Designing a minibinder against the bacterial toxin RelE

A tryptophan, set in a helix rich in arginine and alanine, marks the binding site on the target, the addiction module toxin RelE.

Target sequence: MSDLVEVCVGKTFRVFMTKGVAKRFDKTDAKERARCRAWMMRFAEDGHELLDDTKLKNEGHFSTGDKAGTKVAVWAFKAWQLRVYGGVVPGNIFVCTEIDDSKKQNSADRDLLKAAAKKLAPYL

Starting design, a helical minibinder of 93 residues: GLEQAVLELIDDDELEELRAFDPASLRLYERFLRRNQGYFDYLQRWRERVRGGGRRARRAVARAMEAFWASLILQFLDILNFHRRRQRARAAQ

All structures and outcomes here are computed predictions rather than measurements, and real binding may differ. Every edit is made in the binder, and each step is compared with the best design so far.

Step 1. Q: Is changing glutamate 66 to aspartate and leucine 77 to histidine favourable or unfavourable for binding? A: Strongly favourable, as predicted, and both edits are carried forward. In the binder's fourth helix, Leu77 lies against the target's Trp39 and Lys55. His77 keeps Trp39, reaches the target's Arg42 and Leu50, and hydrogen bonds to Arg42 and the Leu50 backbone. Asp66 retains the salt bridges to target Arg33 and Arg37, so the polar ring at 77 is the likelier cause, though neither edit is tested alone.

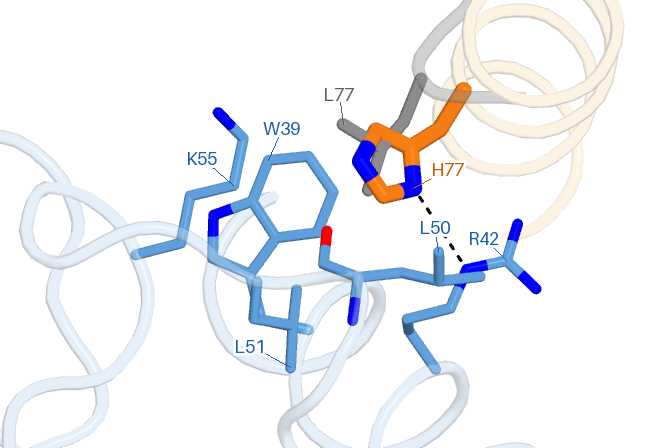
Leucine 77 to histidine, with the old side chain gray, the new one orange, and target residues including Trp39, Arg42 and Leu50 blue. Only one of the repeated predictions is pictured each time, with dashes for its possible hydrogen bonds; only those that persist from model to model count as bonds in the text.

Step 2. Q: Does changing aspartate 11 to glutamine and histidine 77 to glutamine raise, lower or preserve binding? A: It lowers predicted binding sharply. In a binder loop, Gln11 replaces a salt bridge to target Arg35 with a hydrogen bond and packing. Gln77 touches only target Trp39, giving up the histidine's hydrogen bonds. Both the lost charge and the lost ring may matter.

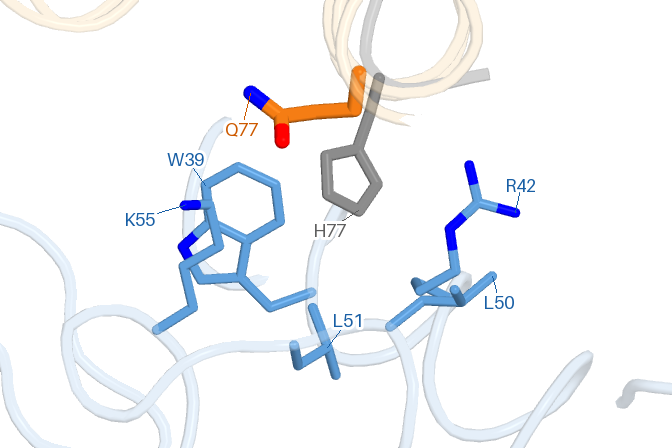
Histidine 77 to glutamine, beside target Trp39, Arg42 and Leu50.

Step 3. Q: Does changing histidine 77 to glutamine and aspartate 78 to tryptophan disrupt association with the target? A: Yes, modelled association is severely disrupted. Gln77 again keeps only target Trp39. Next to it, Asp78 pairs with target Arg42, which the uncharged Trp78 merely grazes. Removing both of these partners from the arginine probably contributes.

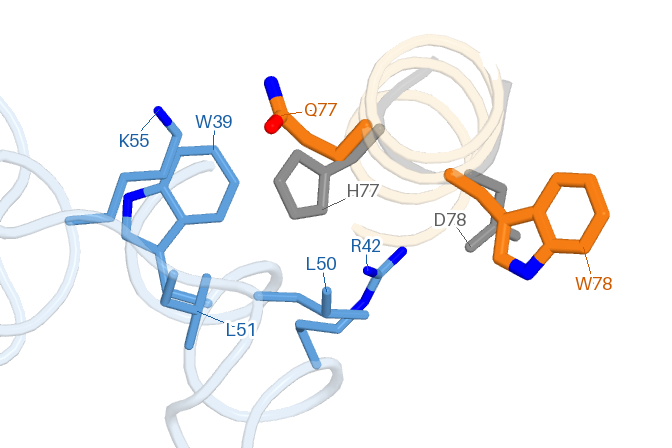
Histidine 77 to glutamine and aspartate 78 to tryptophan, near target Trp39 and Arg42.

Step 4. Q: Is changing tryptophan 69 to tyrosine, isoleucine 73 to threonine and histidine 77 to phenylalanine favourable or unfavourable? A: Neither; the prediction looks neutral, and the edits are not kept. Tyr69 nearly loses target Ala34, while the smaller Thr73 keeps target Ala38 and Trp39 but loses Ala34 and Arg35. Phe77 rests against target Trp39 and Lys55 without hydrogen bonds, suggesting that an aromatic ring may be enough here. A new salt bridge from binder Glu14 to target Arg35 may offset the losses.

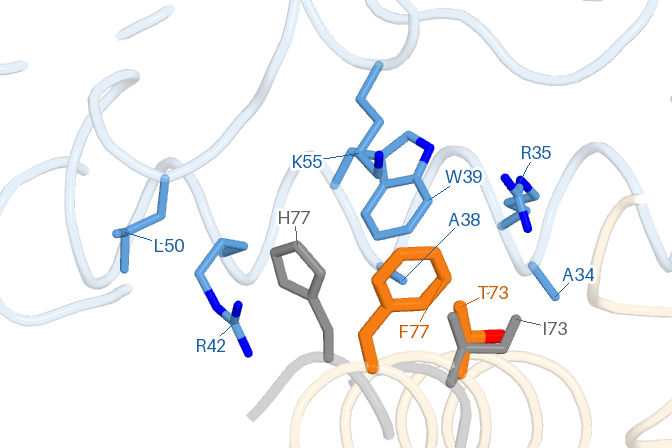
Histidine 77 to phenylalanine and isoleucine 73 to threonine, with target Ala38, Trp39 and Lys55.

Step 5. Q: Does changing glutamate 14 to tyrosine and histidine 77 to phenylalanine raise, lower or preserve binding? A: It is predicted to lower it. Phe77 sits as in step 4, but Tyr14, in the second helix, gives up a salt bridge to target Lys55. Binder Glu8 and Leu9 also lose target Lys31. Since Phe77 appears in a neutral variant, suspicion falls on the missing acid.

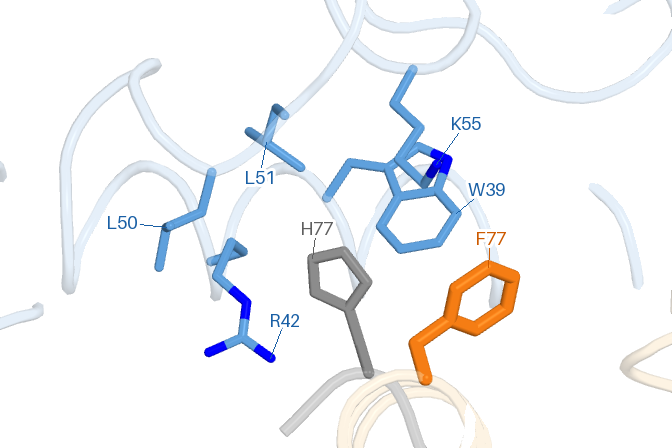
Histidine 77 to phenylalanine, among target Trp39, Leu50 and Lys55.

Step 6. Q: Does changing leucine 9 to tyrosine and leucine 74 to isoleucine disrupt association? A: No, computed association is about the same, and neither edit is kept. In the first helix, Tyr9 trades target Trp80 for Ala34 while keeping Lys31 and a backbone hydrogen bond to Arg35. Ile74 still covers target Ala38 and Met41 but loses Arg42. Both substitutes seem to preserve enough nonpolar contact.

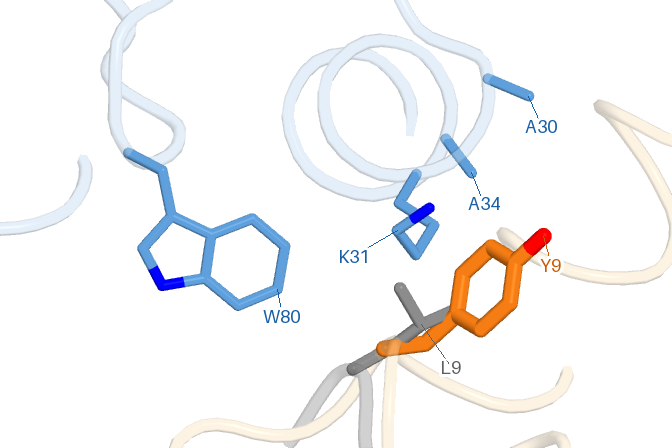
Leucine 9 to tyrosine, near target Lys31, Ala34 and Trp80.

Step 7. Q: Is changing isoleucine 10 to aspartate, glutamate 14 to glutamine and leucine 74 to tryptophan favourable or unfavourable? A: Unfavourable, by prediction. Binder loop position 10 only brushes the target with either side chain. Gln14 loses the salt bridge to target Lys55, and bulky Trp74 keeps target Met41 and Arg42 but leaves Ala38. The missing charge at 14 is again a plausible cause, though it is not isolated.

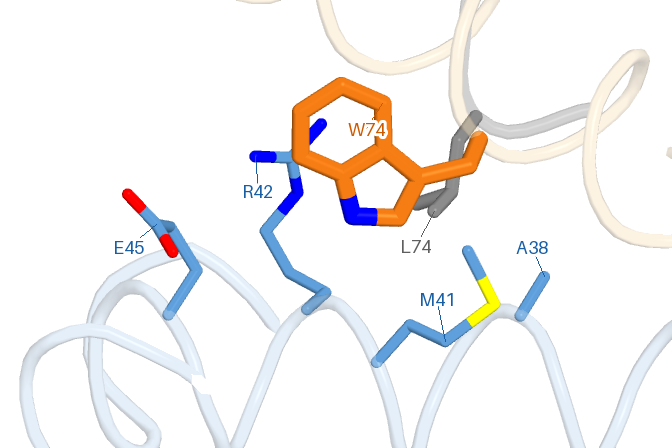
Leucine 74 to tryptophan, beside target Ala38, Met41 and Arg42.

Step 8. Q: Does changing methionine 65 to leucine, histidine 77 to phenylalanine and asparagine 81 to glutamine raise, lower or preserve binding? A: It preserves predicted binding, and the edits are set aside. Binder position 65 has no lasting target contact either way, and Gln81 largely gives up the asparagine's contact with target Leu50. Phe77 again lies on target Trp39 and Lys55, supporting the idea that another ring can stand in for histidine.

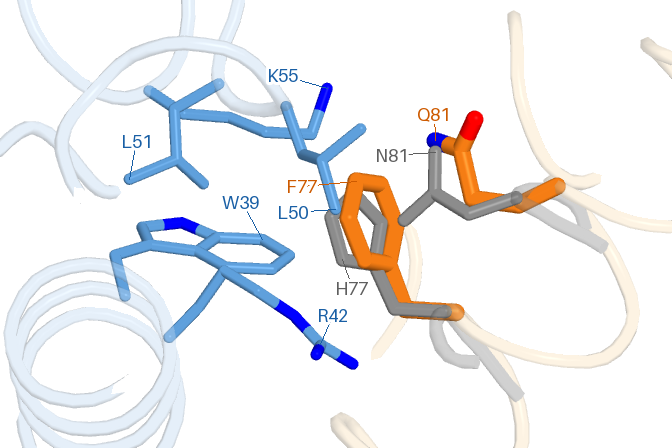
Histidine 77 to phenylalanine and asparagine 81 to glutamine, with target Trp39, Leu50 and Lys55.

Step 9. Q: Does changing aspartate 66 to glutamine, histidine 77 to tryptophan and asparagine 81 to arginine disrupt association? A: No, association is expected to be largely unaffected, and the edits are not kept. Gln66 exchanges its salt bridges for a hydrogen bond to the backbone of target Ala30. Trp77 keeps target Trp39 and the hydrogen bond to the Leu50 backbone, while Arg81 brings positive charge near target Arg42. Gains and costs may cancel.

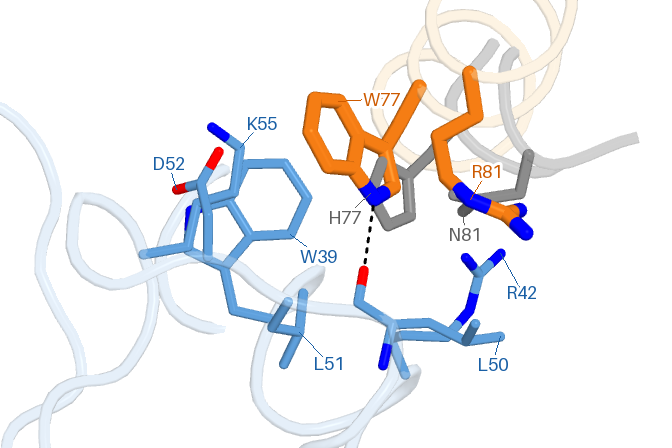
Histidine 77 to tryptophan and asparagine 81 to arginine, near target Trp39, Arg42 and Leu50.

Step 10. Q: Is changing glutamate 14 to glutamine, histidine 77 to tryptophan and arginine 85 to methionine favourable or unfavourable? A: Unfavourable for modelled binding. Gln14 hydrogen bonds to target Arg35 but loses the salt bridge to Lys55. Trp77 spreads over target Trp39, Arg42, Leu51 and Lys55 without hydrogen bonds, and Met85 loses only a faint contact with target Leu50. As in steps 5 and 7, the decline accompanies removal of the acid at 14.

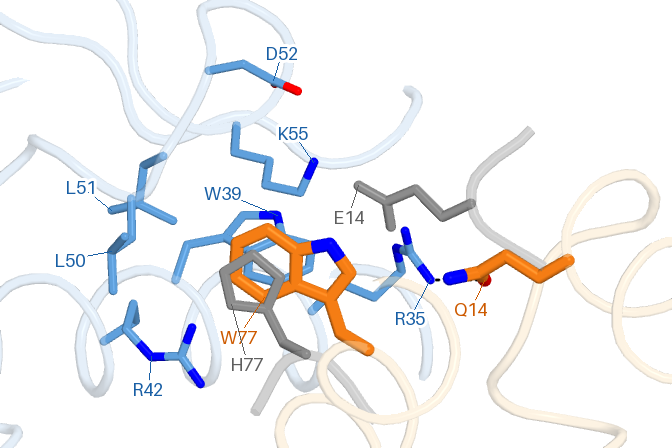
Histidine 77 to tryptophan and glutamate 14 to glutamine, with target Arg35, Trp39 and Lys55.

Step 11. Q: Does changing arginine 47 to alanine, aspartate 66 to glutamate and alanine 70 to threonine raise, lower or preserve binding? A: It raises predicted binding, and all three edits are carried forward. Binder position 47, in the third helix, makes no stable target contact. Glu66 pairs with target Arg33 but not Arg37. Thr70 keeps the alanine's contact with target Ala38 and adds a hydrogen bond to the Ala34 backbone. That bond may help, as may a new salt bridge from binder Glu14 to target Arg35, but no single edit can take the credit.

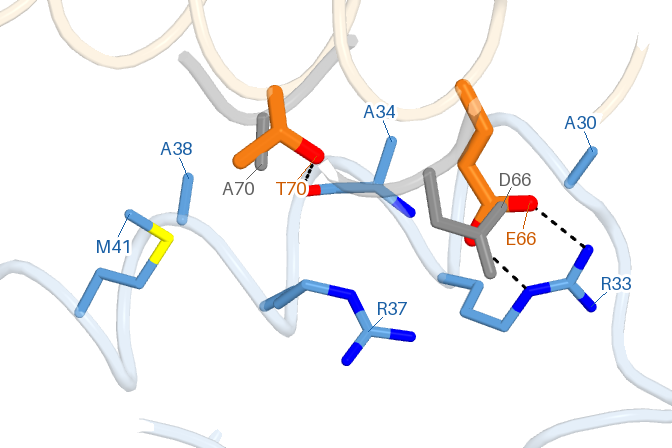
Aspartate 66 to glutamate and alanine 70 to threonine, along target Arg33, Ala34, Arg37 and Ala38.

Step 12. Q: Does changing threonine 70 to isoleucine and asparagine 81 to glutamine disrupt association? A: No, predicted association is much the same, and neither edit is kept. Ile70 loses the hydrogen bond but nestles against target Ala34, Arg37 and Ala38, while Gln81 only skims target Leu50. Broader packing at 70 may make up for the missing hydroxyl.

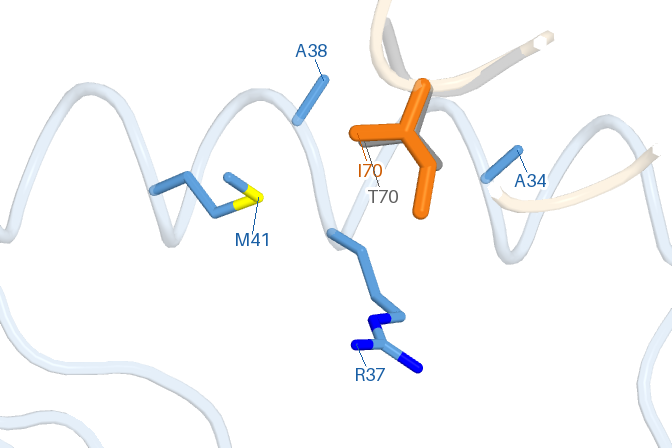
Threonine 70 to isoleucine, beside target Ala34, Arg37 and Ala38.

Step 13. Q: Is changing methionine 65 to tyrosine and asparagine 81 to glutamine favourable or unfavourable? A: Neither; the computed effect looks neutral, and the best design so far stands. Binder position 65 still has no settled target contact. Gln81 eases off target Leu50, and binder Arg84 loses its salt bridge to target Asp52, so these contacts appear dispensable.

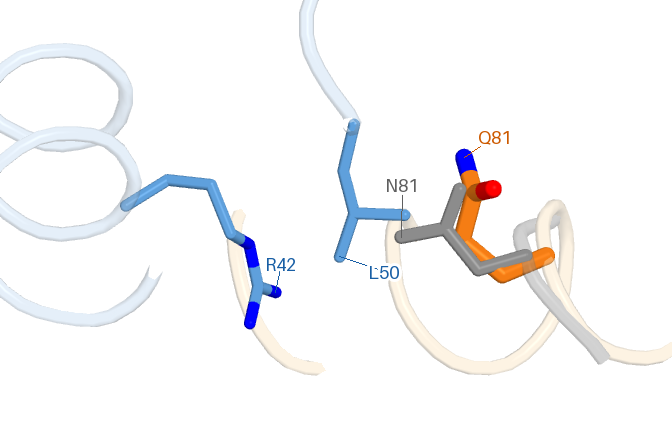
Asparagine 81 to glutamine, near target Arg42 and Leu50.

Step 14. Q: Does changing glutamate 14 to arginine and glutamate 66 to lysine raise, lower or preserve binding? A: It lowers expected binding greatly. Beforehand, Glu14 pairs with target Arg35 and Lys55, and Glu66 with target Arg33. The variant cannot be placed reliably on the target, so its contacts are unknown. Repulsion between the new positive charges and this basic surface is a reasonable inference.

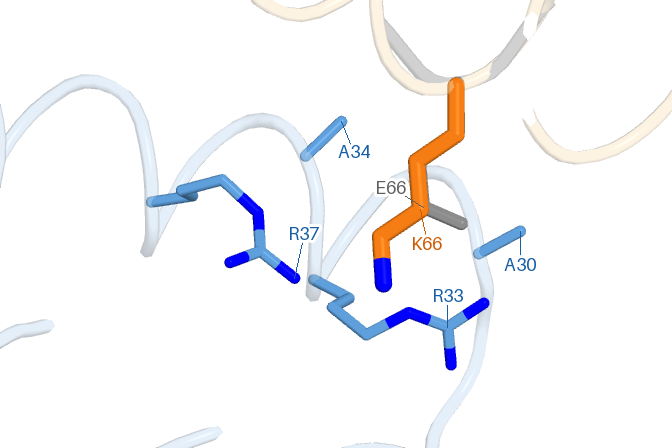
Glutamate 66 to lysine, with the variant laid onto the earlier design's pose beside target Arg33 and Arg37.

Step 15. Q: Does changing isoleucine 73 to glutamate and histidine 77 to glutamine disrupt association? A: Yes, association is predicted to suffer. Ile73 covers target Ala34, Arg35, Ala38 and Trp39, whereas Glu73 keeps only Arg35, with which it forms a salt bridge. Gln77 once more retains just target Trp39. The added charge pair apparently cannot repay the lost packing and hydrogen bonds.

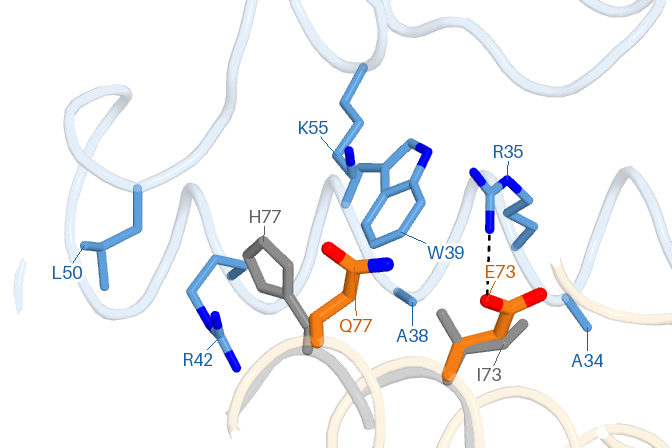
Histidine 77 to glutamine and isoleucine 73 to glutamate, with target Arg35, Ala38 and Trp39.

Step 16. Q: Is changing isoleucine 10 to leucine, glutamate 66 to isoleucine and aspartate 78 to proline favourable or unfavourable? A: Unfavourable, according to the prediction. Leu10 stays at the fringe of the interface. Ile66 swaps the salt bridge to target Arg33 for contact with Ala30 and Ala34, and Pro78 loses the salt bridge to target Arg42. Proline may also distort the helix, which would explain why binder His77 loses its hold on target Leu50.

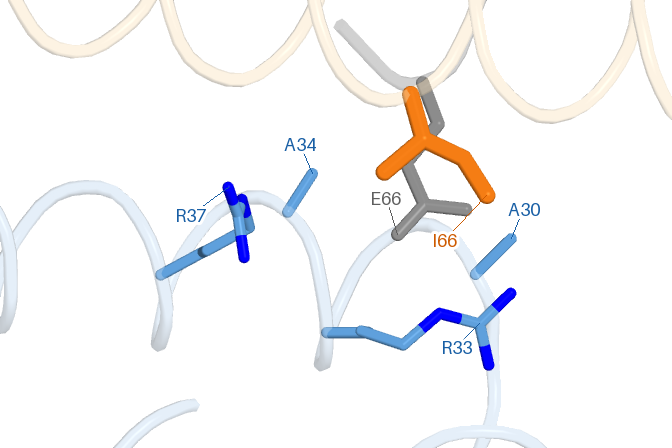
Glutamate 66 to isoleucine, near target Ala30, Arg33 and Ala34.

The best design overall comes from step 11 and is predicted to bind far better than the start. Its net edits are arginine 47 to alanine, alanine 70 to threonine and leucine 77 to histidine, with position 66 back at glutamate.

Final sequence: GLEQAVLELIDDDELEELRAFDPASLRLYERFLRRNQGYFDYLQRWAERVRGGGRRARRAVARAMEAFWTSLILQFHDILNFHRRRQRARAAQ

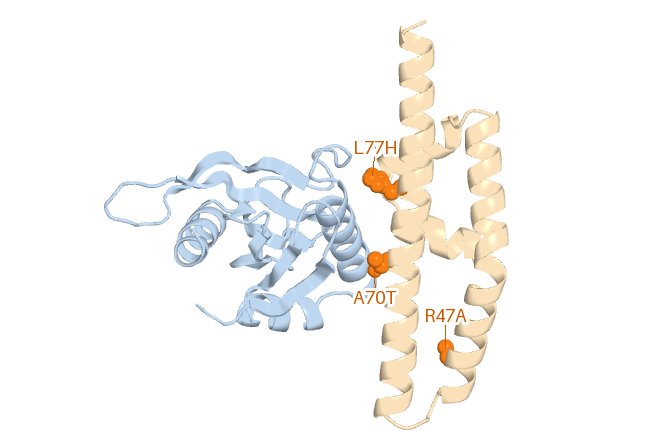
The whole final complex, with the target pale blue, the binder pale orange and the side chains that differ from the start as orange spheres.

The predictions favour a binder helix that lays nonpolar side chains along the target's Ala34, Ala38, Trp39 and Met41, with acids nearby to meet the surrounding positive charges. At binder position 77 they favour a ring against target Trp39. Histidine adds hydrogen bonds, and phenylalanine or tryptophan is tolerated in variants that keep Glu14. Binder Ile73 and Leu74 supply central packing, with threonine and isoleucine respectively tolerated, and position 70 accepts threonine or isoleucine. Positions 9, 65, 69 and 81 allow some variation.

Among the binder's acids, the case is clearest for Glu14, which faces target Arg35 and Lys55. Asp11 and Asp78 also look worth keeping, opposite target Arg35 and Arg42 respectively, while position 66 takes either acid or glutamine. Although edits are only tested in combination, the predictions argue against removing the charge at 14, placing positive charges at 14 and 66, and using glutamine at 77, glutamate at 73, or tryptophan or proline at 78.